# Designing a minibinder for a GatB/YqeY domain protein

The target is a GatB/YqeY domain-containing protein from Katanobacteria, possibly one domain of a longer chain.

Target sequence: MLNKLKIALLKARKEKDALRVSVLGFLLSAIHNKEISLRGKDETFGDEHIAQVINTQIKQRKESIEQYTAGGRKDLADQETRELGVLEEISREYIQ

Its binding site lies on helices and mixes aromatic, polar and charged side chains. The binder is a 92-residue miniprotein that faces this site mainly with its third helix.

Starting binder: SKIIRVKVSQLEKEVEKNNIPEAQRIADELLAEVERQLAKAKKNEEKASKAEQMIQDVRQILAILAGAKPPLTEKQKEKIKKLLKQVLEQNQ

Folding the sequences together gives this model.
Amino acid sequence: MLNKLKIALLKARKEKDALRVSVLGFLLSAIHNKEISLRGKDETFGDEHIAQVINTQIKQRKESIEQYTAGGRKDLADQETRELGVLEEISREYIQ
Amino acid sequence: SKIIRVKVSQLEKEVEKNNIPEAQRIADELLAEVERQLAKAKKNEEKASKAEQMIQDVRQILAILAGAKPPLTEKQKEKIKKLLKQVLEQNQ
């Protein structure tokens, strides 16, 4: 799973897909931090942790959309919605 | 960065005062500073990763402030404080 996400980032850069590059960058950074947090513990980093990171970022975007919508900030809610769409595509492709 | 530390302190004070407009202004300035640090990270993956995490934390604060009805609830204040603590931890 992790190697496929790194390949996806390289592909998004080659295609100049700025939104996908940004989302994959945030995602890979969070995955890296998750891996580090497990070092020295009796838990092995694996694909289930990557899925947890992806799902956490999906939840965060959904919460931000609700908050920006409630505050009348449709411009910011739309930006979060575009990022959510990319995360949901990644989830369907790599988690399922 | 001393700039991030100062802005985190200022933001926390305005949140405690329920001064949402000023808290939003300071949070916008904090986001701009963290984005500048991401741009300056060059190819340093550790610095870039820390800056990206700080950006995510500040974006969550901005969302809370945008959706808040004055005054901020205690739950909202506690979440903002937790996110600001995380920003300071990455700023090291």
């Amino acid at each position: 799973m992790l190697n496929k996400l790194k390949i996806a980032l390289l592909k998004a850069r080659k295609e100049k897909d700025a939104l996908r590059v940004s989302v994959l960058g945030f995602l890979l950074s969070a995955i890296h931090n998750k891996e580090i947090s497990l070092r020295g513990k009796d838990e092995t980093f694996g694909d289930e942790h990557i899925a947890q990171v992806i799902n956490t970022q999906i939840k965060q975007r959904k919460e931000s959309i609700e908050q920006y919508t409630a505050g009348g900030r449709k411009d910011l809610a739309d930006q979060e919605t575009r990022e959510l769409g990319v995360l949901e595509e990644i989830s369907r492709e790599y988690i399922q | 960065s001393k700039i991030i530390r100062v802005k985190v302190s200022q933001l926390e004070k305005e949140v405690e005062k329920n001064n949402i407009p000023e808290a939003q202004r300071i949070a916008d300035e904090l986001l701009a500073e963290v984005e500048r640090q991401l741009a300056k990270a060059k190819k340093n993956e550790e610095k870039a990763s820390k800056a990206e995490q700080m950006i995510q934390d500040v974006r969550q604060i901005l969302a809370i402030l945008a959706g808040a009805k004055p005054p901020l609830t205690e739950k909202q204040k506690e979440k903002i404080k937790k996110l600001l603590k995380q920003v300071l931890e990455q700023n090291q």

Every structure here is a computer model, and every outcome is predicted from those models rather than measured. Each round mutates the baseline, the best binder so far, and is compared with it.

1. What does Glu52→Arg do in the binder's third helix? It comes out ahead in the prediction. Glutamate rests against the target's Phe26 and Ser29. Arginine keeps both, reaches Gly25 and hydrogen-bonds to Ser29, so its length and donor groups probably suit this patch. Although binder Arg59 loses a salt bridge to target Glu80, and binder Ala63 a backbone hydrogen bond to target Tyr68, this becomes the baseline.

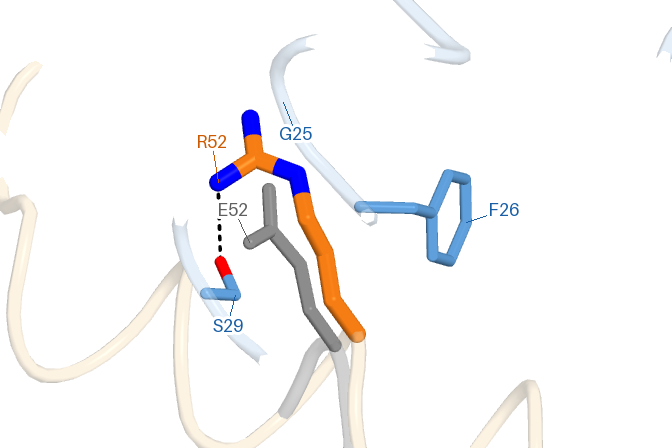
Glu52→Arg beside target Gly25, Phe26 and Ser29, with the old side chain gray, the new one orange and target residues blue. Only one of the repeated predictions is pictured each time, with dashes for its possible hydrogen bonds; the text counts only contacts that most of the models share.

2. How does Arg59→His fare? Predicted binding is essentially unchanged. Histidine gives up the salt bridge to target Glu83 but avoids the like charge of target Arg61. It also keeps a backbone hydrogen bond with target Tyr68 and adds another bond to that residue. These effects may cancel, and arginine stays.

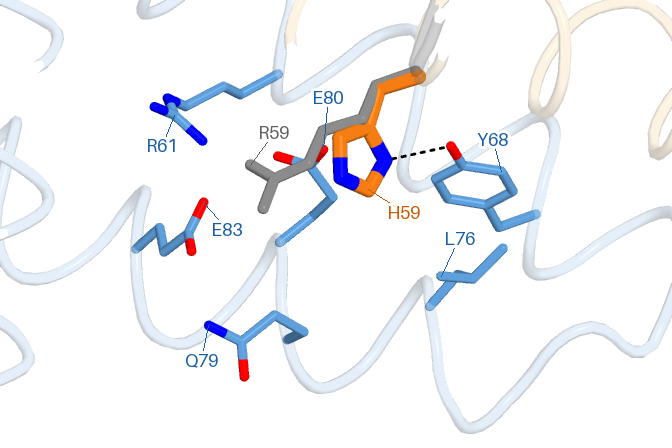
Arg59→His with target Arg61, Tyr68, Glu80 and Glu83.

3. What happens with Lys2→Leu, Gln53→Leu and Gln60→Leu together? Predicted binding is improved. Binder Leu53 trades a hydrogen bond to target Asn33 for packing against it, and binder Leu60 settles against target Gln60, which the glutamine only grazed. Position 2, in the first helix, has no lasting target contact either way. Added nonpolar packing is a plausible cause, though no mutation can be credited alone. All three enter the baseline.

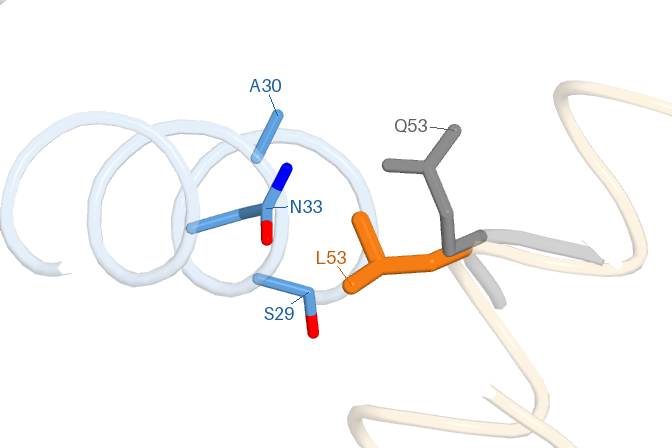
Gln53→Leu near target Ser29, Ala30 and Asn33.

4. What follows from the charge reversal Arg59→Glu? It falls far behind in the prediction, and the model cannot place the binder reliably. An acid might be expected to suit target Arg61, but it would also face target Glu80 and Glu83. Repulsion replacing the Glu83 salt bridge is a likely explanation, and the mutation is dropped.

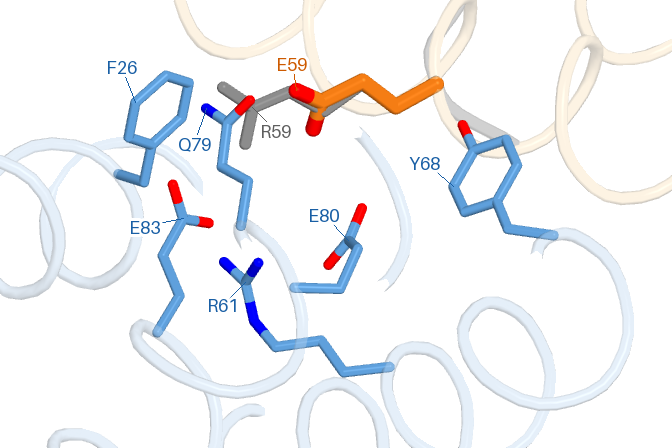
Arg59→Glu, laid onto the baseline's pose, with target Arg61, Glu80 and Glu83.

5. And if Arg59→Glu comes with Ala63→Glu and Ile64→Leu? Predicted binding is sharply reduced, again without a dependable pose. In the baseline, binder Ala63 nestles against target Ser64, Gln67 and Tyr68, while binder Ile64 just brushes Gln67. Glutamate could crowd the alanine's place, but Arg59→Glu already causes a large loss alone, so the other two cannot be judged. None is kept.

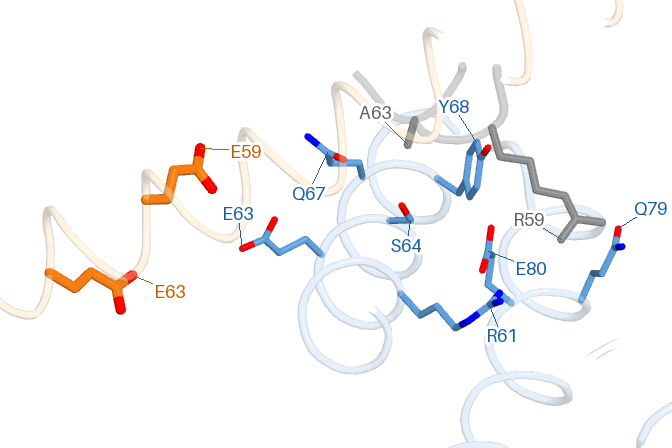
Arg59→Glu and Ala63→Glu, laid onto the baseline's pose, with target Arg61, Ser64, Gln67, Tyr68 and Glu80.

6. Where do Leu62→Trp, Ala66→Asn and Gly67→Leu lead? The design comes out far behind in the prediction, with no trustworthy placement, and is discarded. Binder Leu62 and Ala66 lie against target Tyr68, and binder Gly67 skims target Gln67. All three replacements are larger, which suggests crowding, though the responsible one is unknown.

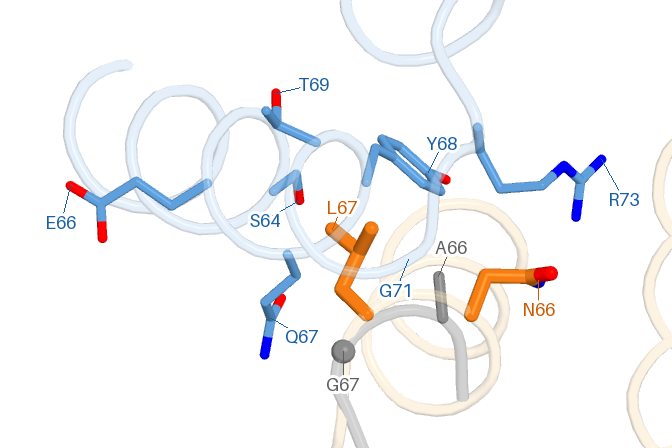
Gly67→Leu and Ala66→Asn, laid onto the baseline's pose, near target Gln67, Tyr68 and Gly71.

7. Does Gln56→Glu make a difference? The prediction comes out about level. The similarly shaped glutamate still leans on target Phe26 but loses the hydrogen bond to target Gln57, so that bond seems to contribute little. The baseline stands.

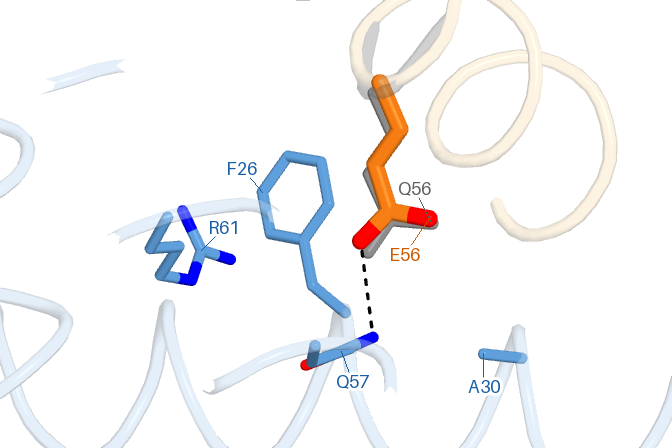
Gln56→Glu with target Phe26, Gln57 and Arg61.

8. What about Arg59→Lys, which keeps the positive charge? Predicted binding is greatly reduced, and the binder's position becomes uncertain. Since histidine is tolerated, charge alone cannot explain this position. Arginine and histidine both have flat, nitrogen-bearing groups, which may fit beside target Tyr68 in a way that lysine and glutamate do not. Arginine remains.

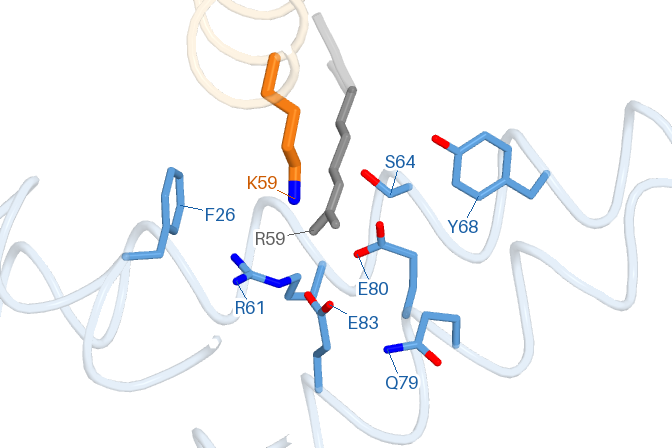
Arg59→Lys with target Arg61, Tyr68, Glu80 and Glu83.

9. How does the target take Ile55→Met? Predicted binding stays about the same. Both side chains lie against target Phe26, so either nonpolar shape appears adequate. Elsewhere, binder Leu53 gains target Ala30, while binder Leu62 loses target Tyr68 and binder Asp28 its salt bridge to target Arg73. Isoleucine is retained.

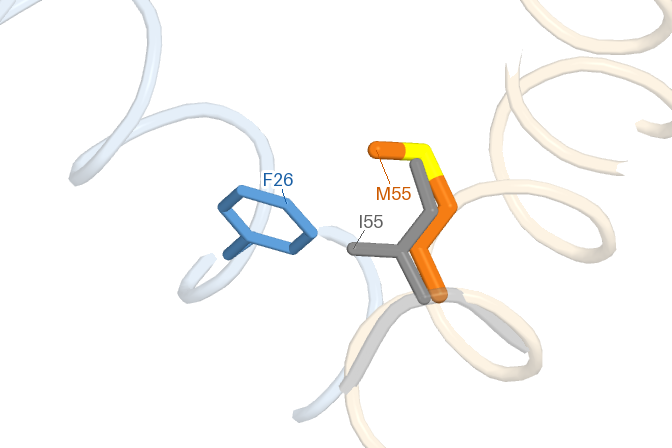
Ile55→Met beside target Phe26.

10. What is the effect of Ala63→Asn on its own? It lands far behind in the prediction and is not kept. Asparagine still touches target Ser64, Gln67 and Tyr68, and even adds a hydrogen bond to Ser64, so the contacts do not explain the loss. Perhaps a larger polar group is costly to bury here, or loses alanine's support for the helix.

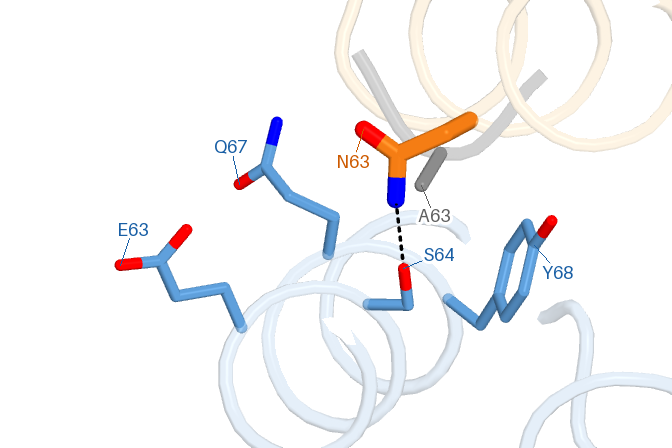
Ala63→Asn with target Ser64, Gln67 and Tyr68.

11. How do Arg52→Lys, Gln56→Trp and Leu60→Ala add up? Predicted binding is roughly unchanged. Tryptophan spreads across target Phe26, Gln57, Gln60 and Arg61, while alanine makes only faint contact with target Gln60 and Gln67. Lysine keeps arginine's packing but sits near the like-charged target Arg13. Gains may be masking losses, and the baseline holds.

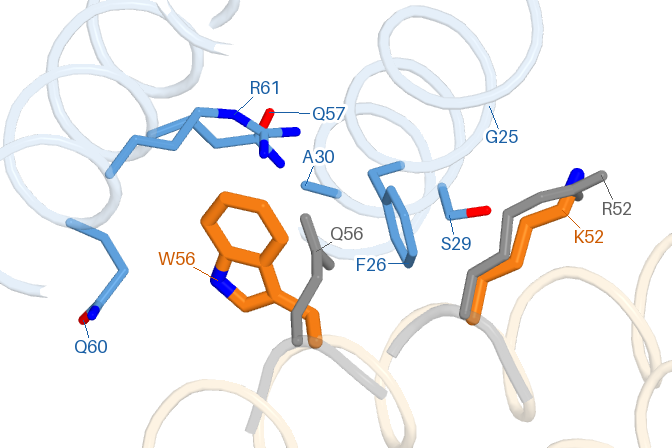
Arg52→Lys and Gln56→Trp with target Phe26, Ser29, Gln57, Gln60 and Arg61.

12. What does Gln56→Leu bring? The design comes out ahead in the prediction and becomes the baseline. Leucine stays on target Phe26, and a backbone hydrogen bond with target Gln60 replaces the bond to Gln57. Binder Ser49, Leu53 and Leu60 gain packing on target Ser29, Ala30 and Glu63, respectively, although binder Arg59 and Leu62 lose contacts with target Tyr68, and the Asp28 bridge to target Arg73 breaks. Leucine probably suits the aromatic ring better than glutamine or glutamate and lets the helix reseat.

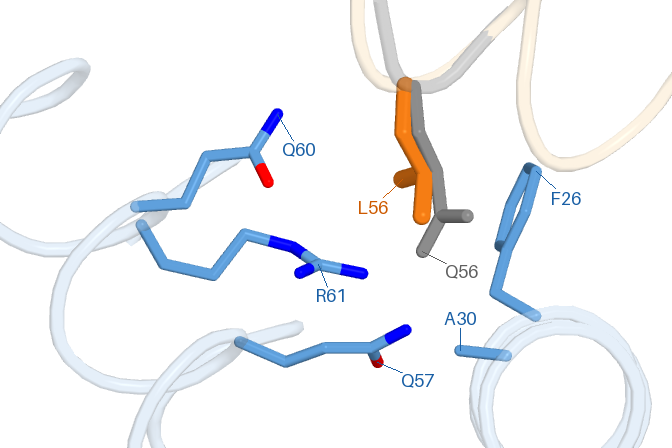
Gln56→Leu with target Phe26, Gln57 and Gln60.

13. What comes of Leu53→Ser, Leu56→Val and Ile64→Tyr? Predicted binding is much reduced. Serine hydrogen-bonds to target Asn33 but gives up packing on it and Ala30. Valine keeps target Phe26 without the bond to Gln60. Tyrosine packs against target Gln67 and bonds to Glu63, which loses its contacts with binder Leu60 and Lys79. The new hydrogen bonds apparently cannot offset these losses, though no single mutation is isolated. The set is dropped.

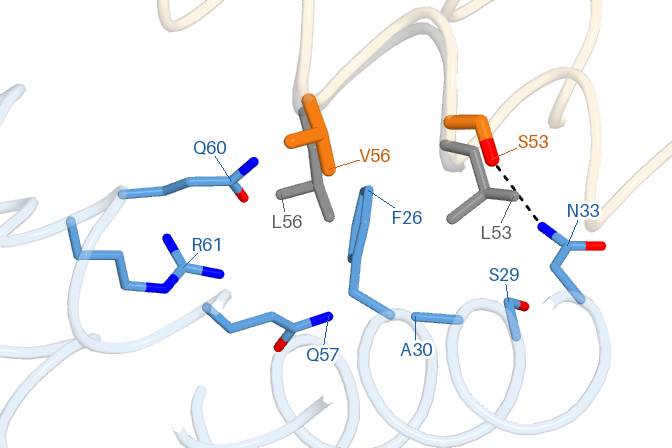
Leu56→Val and Leu53→Ser with target Phe26, Ala30, Asn33 and Gln60.

14. How do Glu46→Arg, Arg52→Ala and Leu56→Ile play out? They come out far behind in the prediction and are discarded. Binder position 46 loses its hydrogen bond to target His32, alanine no longer reaches target Gly25 or Ser29, and isoleucine keeps target Phe26 but not the Gln60 bond. Any of these could matter. Valine and isoleucine both branch near the backbone, which suits helices less than leucine does, but neither is tested alone.

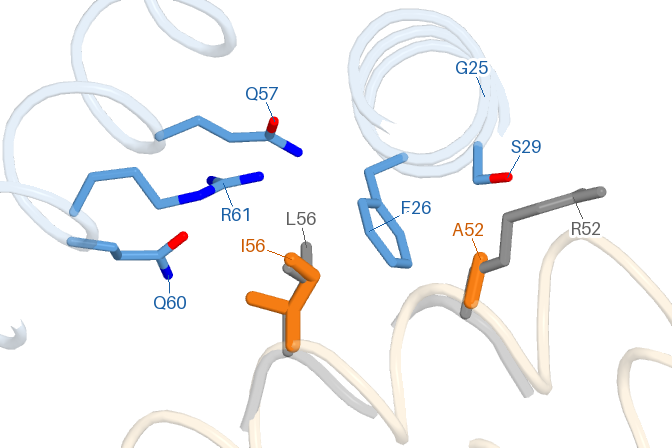
Arg52→Ala and Leu56→Ile with target Gly25, Phe26, Ser29 and Gln60.

15. What does Gln90→Asn change in the binder's fourth helix? Predicted binding hardly moves. Glutamine only brushes target Asn33, and the shorter asparagine makes no lasting contact, so this position looks peripheral. Glutamine stays.

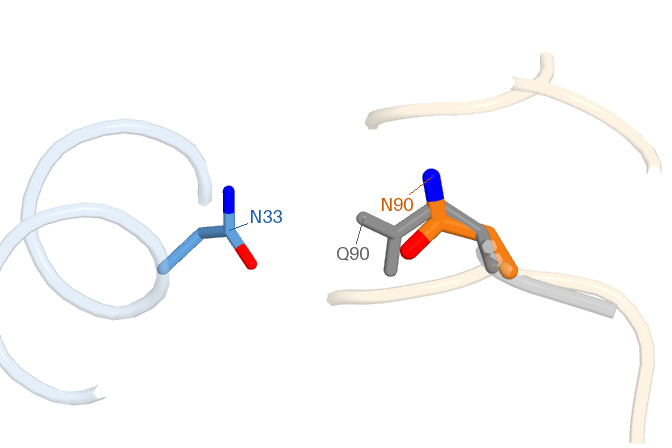
Gln90→Asn near target Asn33.

16. How does Ser49→Asn compare? It comes out about even in the prediction. Both side chains touch and hydrogen-bond to target Ser29, suggesting that either small polar residue can serve. Binder Ala63 regains its backbone bond with target Tyr68 without evident benefit, and serine is retained.

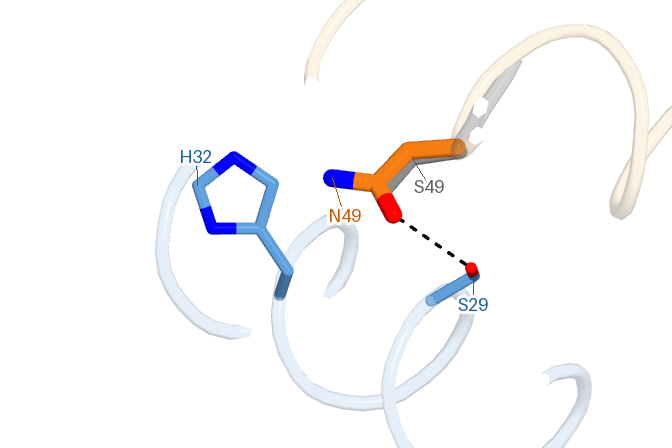
Ser49→Asn with target Ser29 and His32.

The best design is the one from round 12, carrying Lys2→Leu, Glu52→Arg, Gln53→Leu, Gln56→Leu and Gln60→Leu. Its interface is modelled with confidence, and it comes out far ahead of the starting binder in the prediction.

Final binder: SLIIRVKVSQLEKEVEKNNIPEAQRIADELLAEVERQLAKAKKNEEKASKARLMILDVRLILAILAGAKPPLTEKQKEKIKKLLKQVLEQNQ

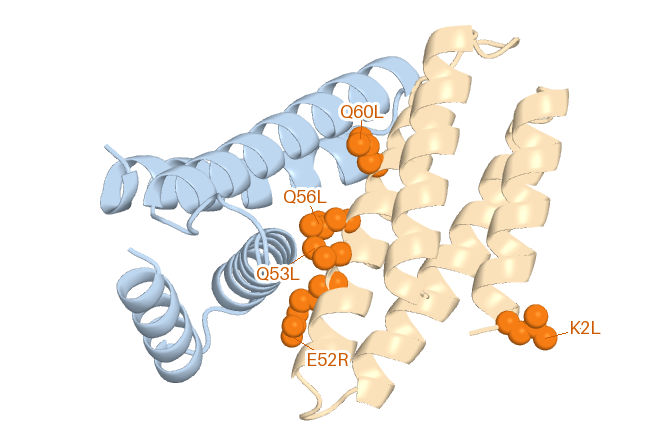
The final complex, with the target pale blue, the binder pale orange and side chains that differ from the start as orange spheres.

For this target, the predictions favor a helix with a nonpolar face and well-placed polar partners. Binder Leu56 and either isoleucine or methionine at 55 cover target Phe26. Leucines at 53 and 60, supported only as part of a group, rest on target Ala30 and Asn33 and on Gln60 and Glu63, respectively. Binder Arg52 and a small polar residue at 49 engage target Ser29. Binder Glu46 bonds to target His32 and binder Lys79 pairs with target Glu63, though neither is tested alone.

At binder position 59, facing target Glu80 and Glu83, the predictions favor arginine or histidine and strongly disfavor lysine and glutamate. Beside target Tyr68 they favor keeping alanine at binder position 63 and, less certainly, at 66. They caution against adding bulk at that end of the helix, and against counting on an extra hydrogen bond to make up for a poorer fit.